The target is an SprT-like domain-containing protein from an unclassified Ascovirus, possibly a single domain of it. Its binding site combines helix surfaces, a short strand and loops.

Target sequence: MELNLNFVKSLLAHDDEKSGQFNFRGVRKLFAESLYNYFNEAVFANKLPTVKIVWKKSLSVTAGYLDTVNSLVVLSSSVIISPSRLVETLAHEMCHVAVHYIDRRKKENHGKNWRRWTRKVTKFVPLLRITTTHDYKLQHKHVYVCSKCNYEKLLMKRMCAKKTRRICKCNGIYVKRK

Starting 67-residue minibinder: MEGNRGLSDEEDREYFKRNVKRAYGFTDEQAEELADLETAEERVRFVDSHPEAQEEYEKGLEEFLKE

The site runs from the target's Ala63, His92 and His134, past Thr122, Pro126 and Leu127, to Lys9 and Lys18. All structures and binding effects here are computed, not measured. Each variant makes one substitution in the binder and is compared with the reference, the best design so far.

## Variant 1: glycine 3 to alanine

The binder's loop residue Gly3 only grazes the target's Val61, Thr133 and His134. Should alanine here bind worse than the reference?

Prediction: No, about the same, so the reference stays. Ala3 rests against the target's His134, but the binder's Asn19 loses its hydrogen bond to the backbone of target Thr122. These changes may cancel.

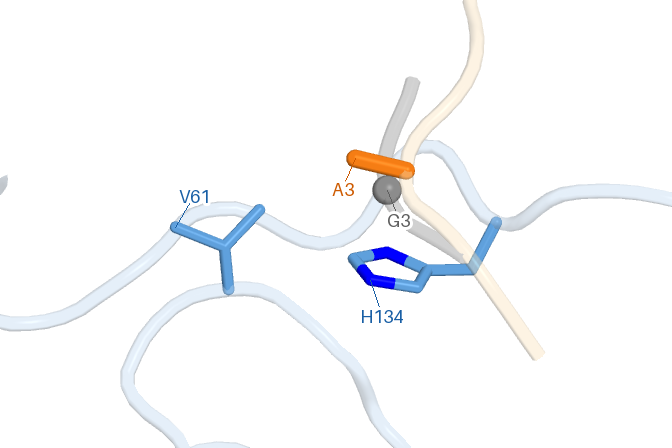
Glycine 3 to alanine near Val61 and His134, with the old residue gray, the new one orange and target residues blue. Only one of the repeated predictions is pictured each time, with dashes for its possible hydrogen bonds; some don't hold up in repeat predictions, and the text doesn't count them.

## Variant 2: glutamate 2 to aspartate

In the same binder loop, Glu2 hydrogen-bonds with the target's His134, backbone to backbone. True or false: the aspartate variant binds less tightly.

Prediction: False; binding is roughly equal, and the reference stands. Asp2 keeps that bond and adds one to the target's Thr62. The backbone pairing probably matters more than side-chain length.

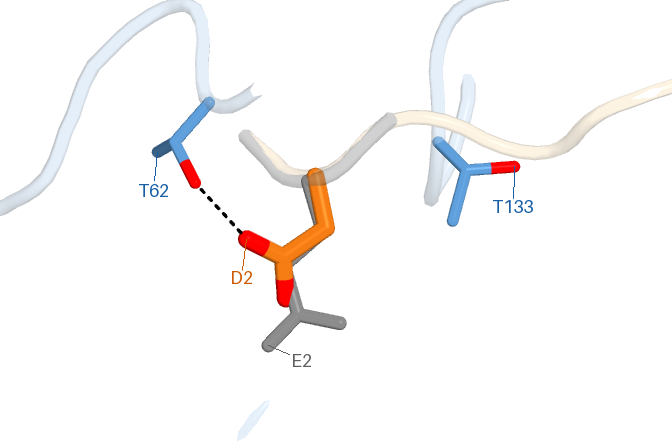
Glutamate 2 to aspartate near target Thr62 and Thr133.

## Variant 3: asparagine 19 to lysine

Asn19, in the binder's first helix, lies against the target's Thr122 and hydrogen-bonds to its backbone. In the model, does lysine tighten or loosen the complex?

Prediction: It loosens the complex and is dropped. No reliable pose emerges, so any explanation is tentative, but a long, charged side chain may be unable to reproduce the compact amide's bond.

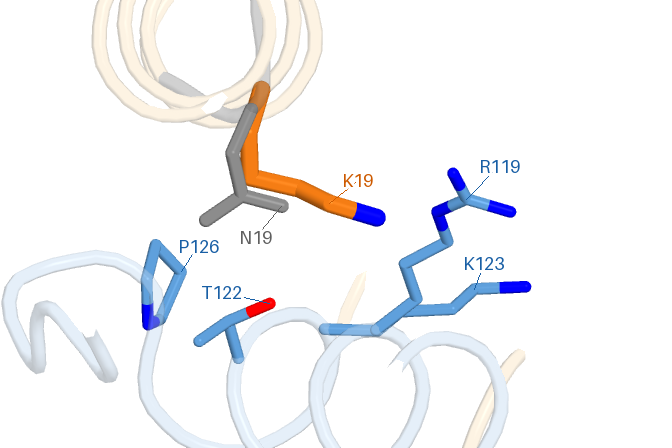
Asparagine 19 to lysine near target Arg119, Thr122, Lys123 and Pro126.

## Variant 4: asparagine 4 to threonine

The binder's loop residue Asn4 also pairs its backbone with that of target His134. Should threonine bind worse?

Prediction: No, about the same, and it is not adopted. Thr4 keeps the pairing and adds a backbone hydrogen bond to target Thr133, while the binder's Arg18 comes near the like-charged target Arg119. Again, the main chain seems to do the work.

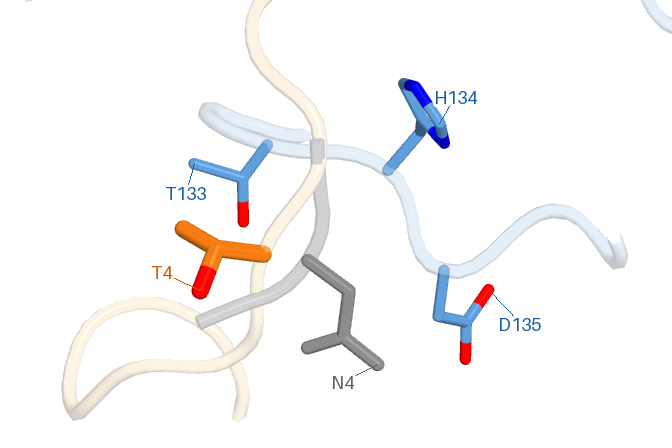
Asparagine 4 to threonine near target Thr133, His134 and Asp135.

## Variant 5: aspartate 12 to asparagine

Asp12, in the binder's first helix, sits against the target's Thr131. True or false: the asparagine variant binds less tightly.

Prediction: True, and it is set aside. Its pose is uncertain. Asparagine keeps the size but removes the charge, which may be useful on this arginine-rich part of the target.

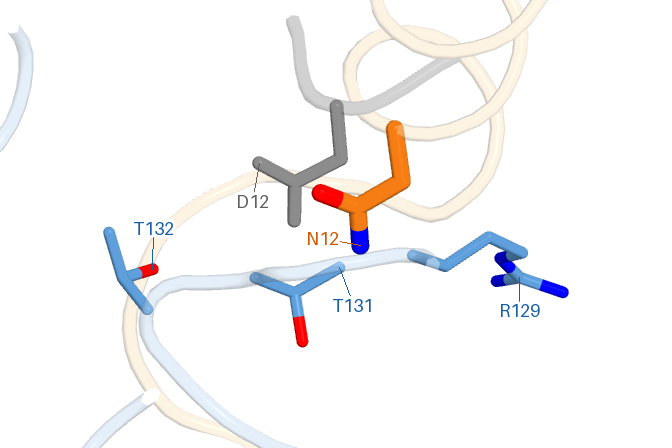
Aspartate 12 to asparagine near target Arg129, Thr131 and Thr132.

## Variant 6: leucine 65 to arginine

Leu65, in the binder's fourth helix, has no lasting contact with the target. Does arginine tighten or loosen the modelled complex?

Prediction: It tightens the complex, and this variant becomes the reference. Arg65 merely brushes the target's Leu5, but the binder's Phe64 now meets target Lys120, and its Asn4 meets target Thr133. The benefit may be indirect, since Arg65's own contact explains little.

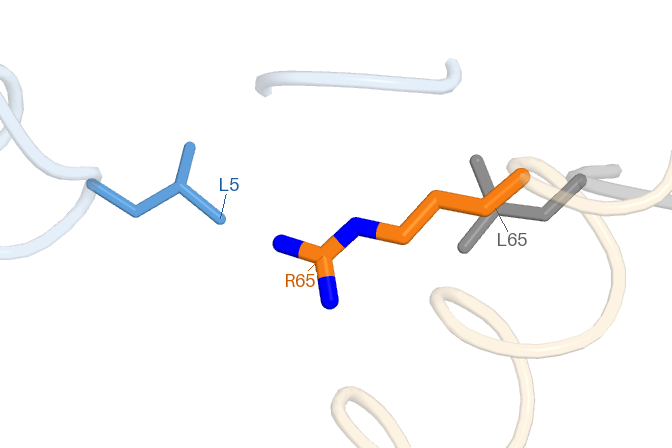
Leucine 65 to arginine near target Leu5.

## Variant 7: arginine 43 to tyrosine

Arg43, in the binder's third helix, lies close to another positive charge, the target's Arg129. Should tyrosine bind worse?

Prediction: Yes, far worse, so Arg43 stays. The model cannot place this variant with confidence, and the contacts do not explain the loss. Perhaps arginine supports the binder's fold, or the ring does not fit.

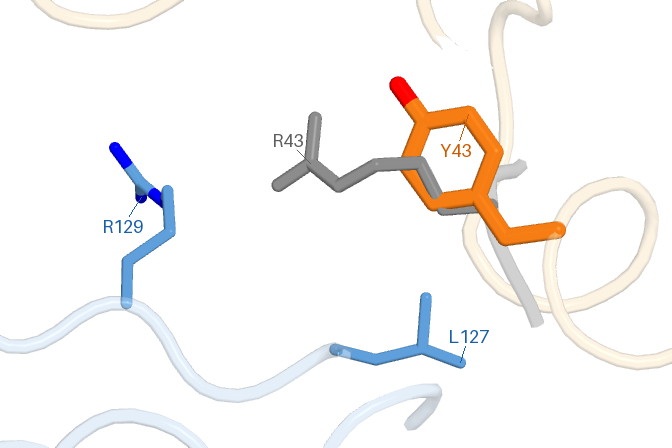
Arginine 43 to tyrosine near target Leu127 and Arg129.

## Variant 8: threonine 39 to glutamate

Thr39, in a binder loop, is only just within reach of the target's Asp15. True or false: the glutamate variant binds less tightly.

Prediction: True, and it is discarded. Glu39 brings negative charge near the target's Asp15 and Glu17, making repulsion the likely cause. Around target Thr122, the binder's Tyr15 also loses its hydrogen bond, and its Asn19 switches from backbone to side chain.

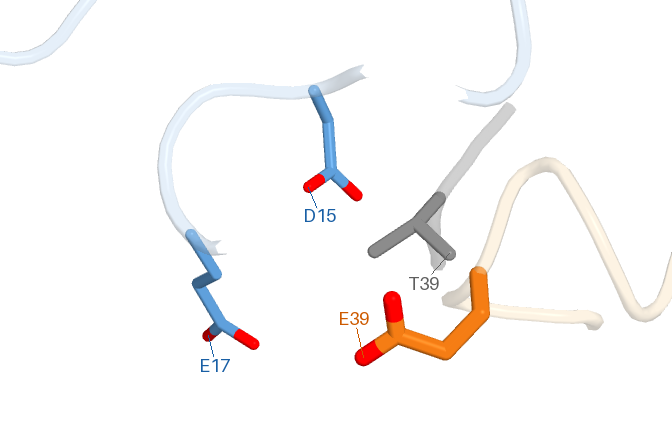
Threonine 39 to glutamate near target Asp15 and Glu17.

## Variant 9: asparagine 19 to tyrosine

In the reference, the binder's Asn19 still hydrogen-bonds to the backbone of target Thr122. Does tyrosine tighten or loosen the modelled complex?

Prediction: It loosens the complex greatly and is rejected. As with lysine, there is no dependable pose. A bulky ring may both forfeit the bond and crowd the target's helix.

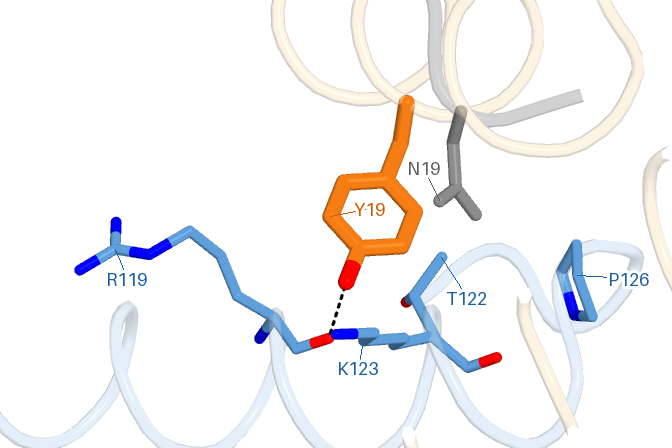
Asparagine 19 to tyrosine near target Arg119, Thr122, Lys123 and Pro126.

## Variant 10: glutamate 41 to aspartate

Glu41, in the binder's third helix, touches the target's Ala13 and forms a salt bridge with Lys18, close to the like-charged Asp15. Should aspartate bind worse?

Prediction: Yes, worse, leaving the reference unchanged. Asp41 keeps the salt bridge but no longer reaches Ala13, suggesting that length matters. Hydrogen bonds around target Thr122 shift too, and the binder's Phe64 loses contact with target Phe124.

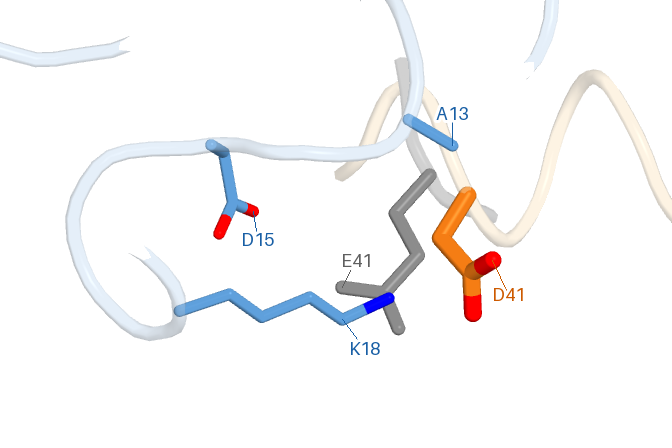
Glutamate 41 to aspartate near target Ala13, Asp15 and Lys18.

## Variant 11: phenylalanine 16 to lysine

Phe16, in the binder's first helix, nestles against the target's Leu127 and Arg129. True or false: the lysine variant binds less tightly.

Prediction: True, so Phe16 is retained. Lys16 gives up that packing and puts positive charge beside Arg129, both probably costly. The binder's Tyr15 also loses its hold on target Arg119 and Thr122. New contacts, including a salt bridge from binder Asp12 to Arg129, do not compensate.

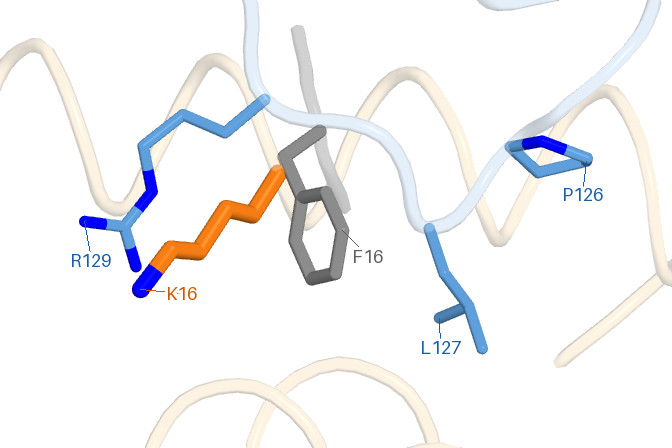
Phenylalanine 16 to lysine near target Pro126, Leu127 and Arg129.

## Variant 12: glutamate 41 to arginine

The binder's Glu41 lies on the target's Ala13, between the attraction of Lys18 and the repulsion of Asp15. Does arginine tighten or loosen the modelled complex?

Prediction: It tightens the complex greatly, giving a new reference. Arg41 keeps the Ala13 contact, lies along Asp15, and forms salt bridges with Asp15 and Glu17. Unlike aspartate, it has both reach and positive charge, which apparently outweigh the lost bridge to Lys18.

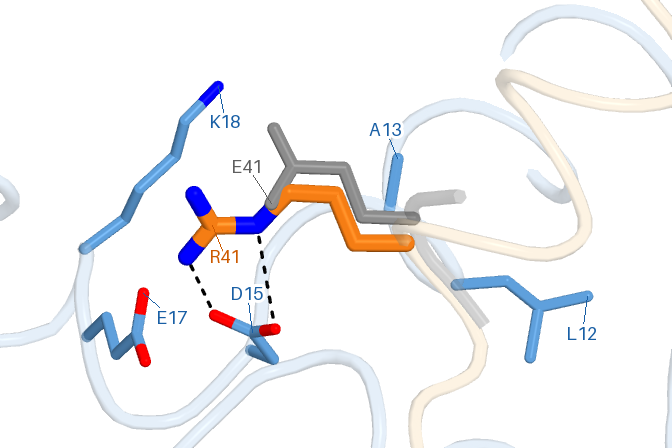
Glutamate 41 to arginine near target Leu12, Ala13, Asp15, Glu17 and Lys18.

## Variant 13: aspartate 48 to glutamine

Asp48, in the binder's third helix, forms a salt bridge with the target's Lys9. Should glutamine bind worse?

Prediction: Yes, worse, and it is not kept. Neutral Gln48 finds no stable partner, and the binder's Val44 also loses touch with Lys9. The charge pair probably anchors this edge, and a new hydrogen bond from binder Glu2 to target Thr62 does not replace it.

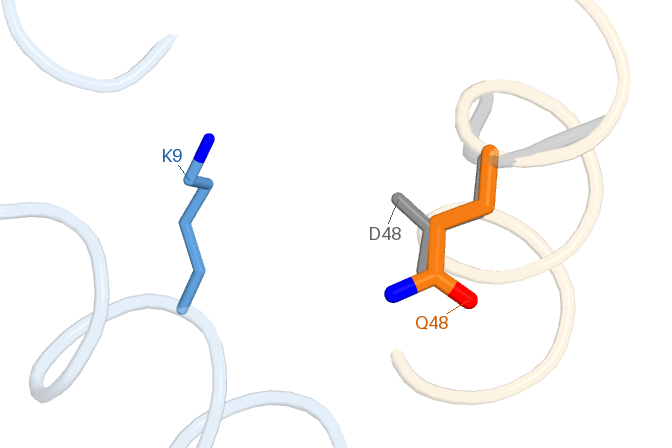
Aspartate 48 to glutamine near target Lys9.

## Variant 14: tyrosine 24 to leucine

Tyr24, in the binder's first helix, covers the target's Pro126 and Leu127. True or false: the leucine variant binds less tightly.

Prediction: True, by a large margin, so Tyr24 remains. The pose is unresolved, but hydrophobicity alone seems insufficient. Leucine lacks the broad aromatic face that often suits proline.

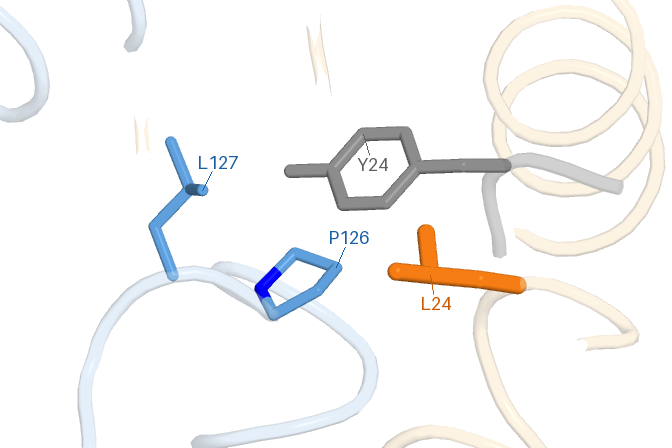
Tyrosine 24 to leucine near target Pro126 and Leu127.

## Variant 15: glycine 60 to serine

Gly60, in the binder's fourth helix, makes no consistent contact with the target. Does serine tighten or loosen the modelled complex?

Prediction: It tightens the complex and is carried forward. Ser60 also stays off the target, though the binder's distant Asn4 gains a backbone hydrogen bond to target Thr133. Local contacts offer no explanation; replacing flexible glycine may steady the helix.

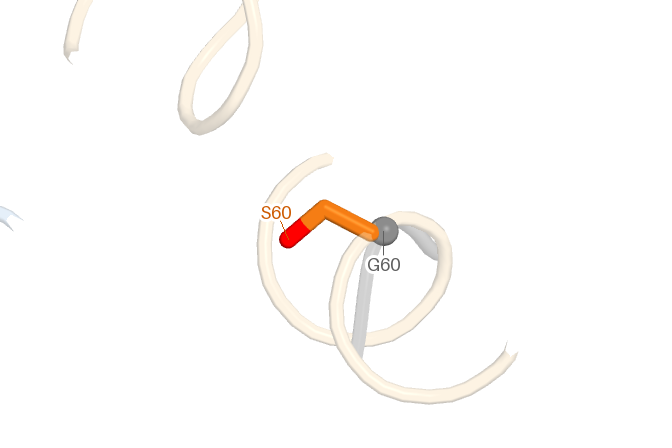
Glycine 60 to serine, with no target residue close enough to be drawn.

## Variant 16: asparagine 19 to threonine

The binder's Asn19 retains its hydrogen bond to the backbone of target Thr122. Should threonine bind worse?

Prediction: Yes, worse, so the reference holds. Thr19 touches the target's Thr122 and Pro126 but lacks that bond. The binder's Tyr15 and Arg22 also lose hydrogen bonds to the backbones of target Arg119 and Lys123, respectively, despite a new salt bridge from binder Glu11 to target Arg115. With lysine and tyrosine also faring worse, asparagine's particular geometry seems important.

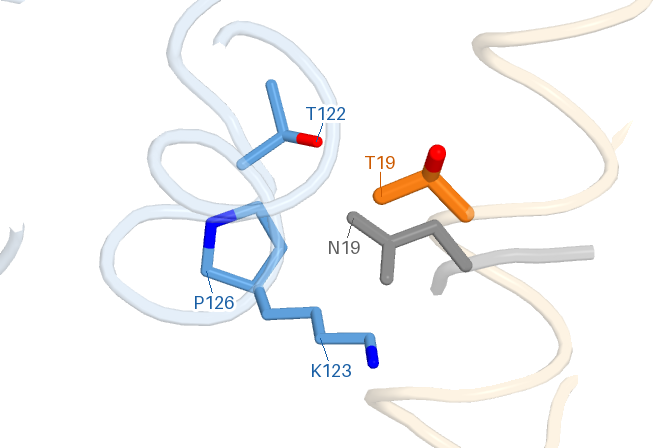
Asparagine 19 to threonine near target Thr122, Lys123 and Pro126.

## The resulting design

The best design combines leucine 65 to arginine, glutamate 41 to arginine and glycine 60 to serine. It is predicted to bind far better than the start, and its interface is modelled with confidence.

Final sequence: MEGNRGLSDEEDREYFKRNVKRAYGFTDEQAEELADLETARERVRFVDSHPEAQEEYEKSLEEFRKE

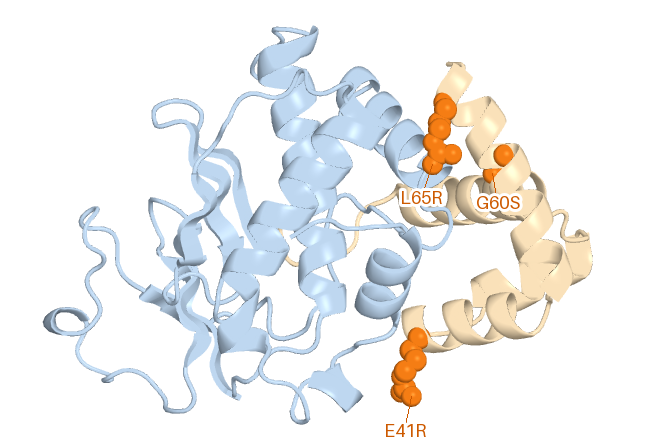
The final complex, with the target pale blue, the binder pale orange and the substituted side chains as orange spheres.

## What the target wants

The predictions favor aromatic binder residues on the target's Pro126 to Arg129 loop: Tyr24 rather than leucine, and Phe16 rather than lysine. They also favor Asn19 against the backbone of target Thr122. Charge should suit each patch, with a long, positive Arg41 facing target Asp15 and Glu17, and a negative Asp48 facing target Lys9. The binder's Asp12, which ends up paired with target Arg115, and its Arg43 are worth retaining, and Ser60 and Arg65 appear to help indirectly.

Binder positions 2 to 4 tolerate the modest changes tried, with the backbone pairing to target His134 preserved. The binder's Met1, tucked against target Ala63, His92 and Tyr136, also carries the modelled interface, as do its Tyr15, Val44, Val47, Tyr57, Leu61 and Phe64, though none was varied.

The predictions argue against acidic groups near target Asp15 and Glu17, against neutralizing the binder's Asp12 or Asp48, and against removing a like-charge pair on the assumption that this alone will help.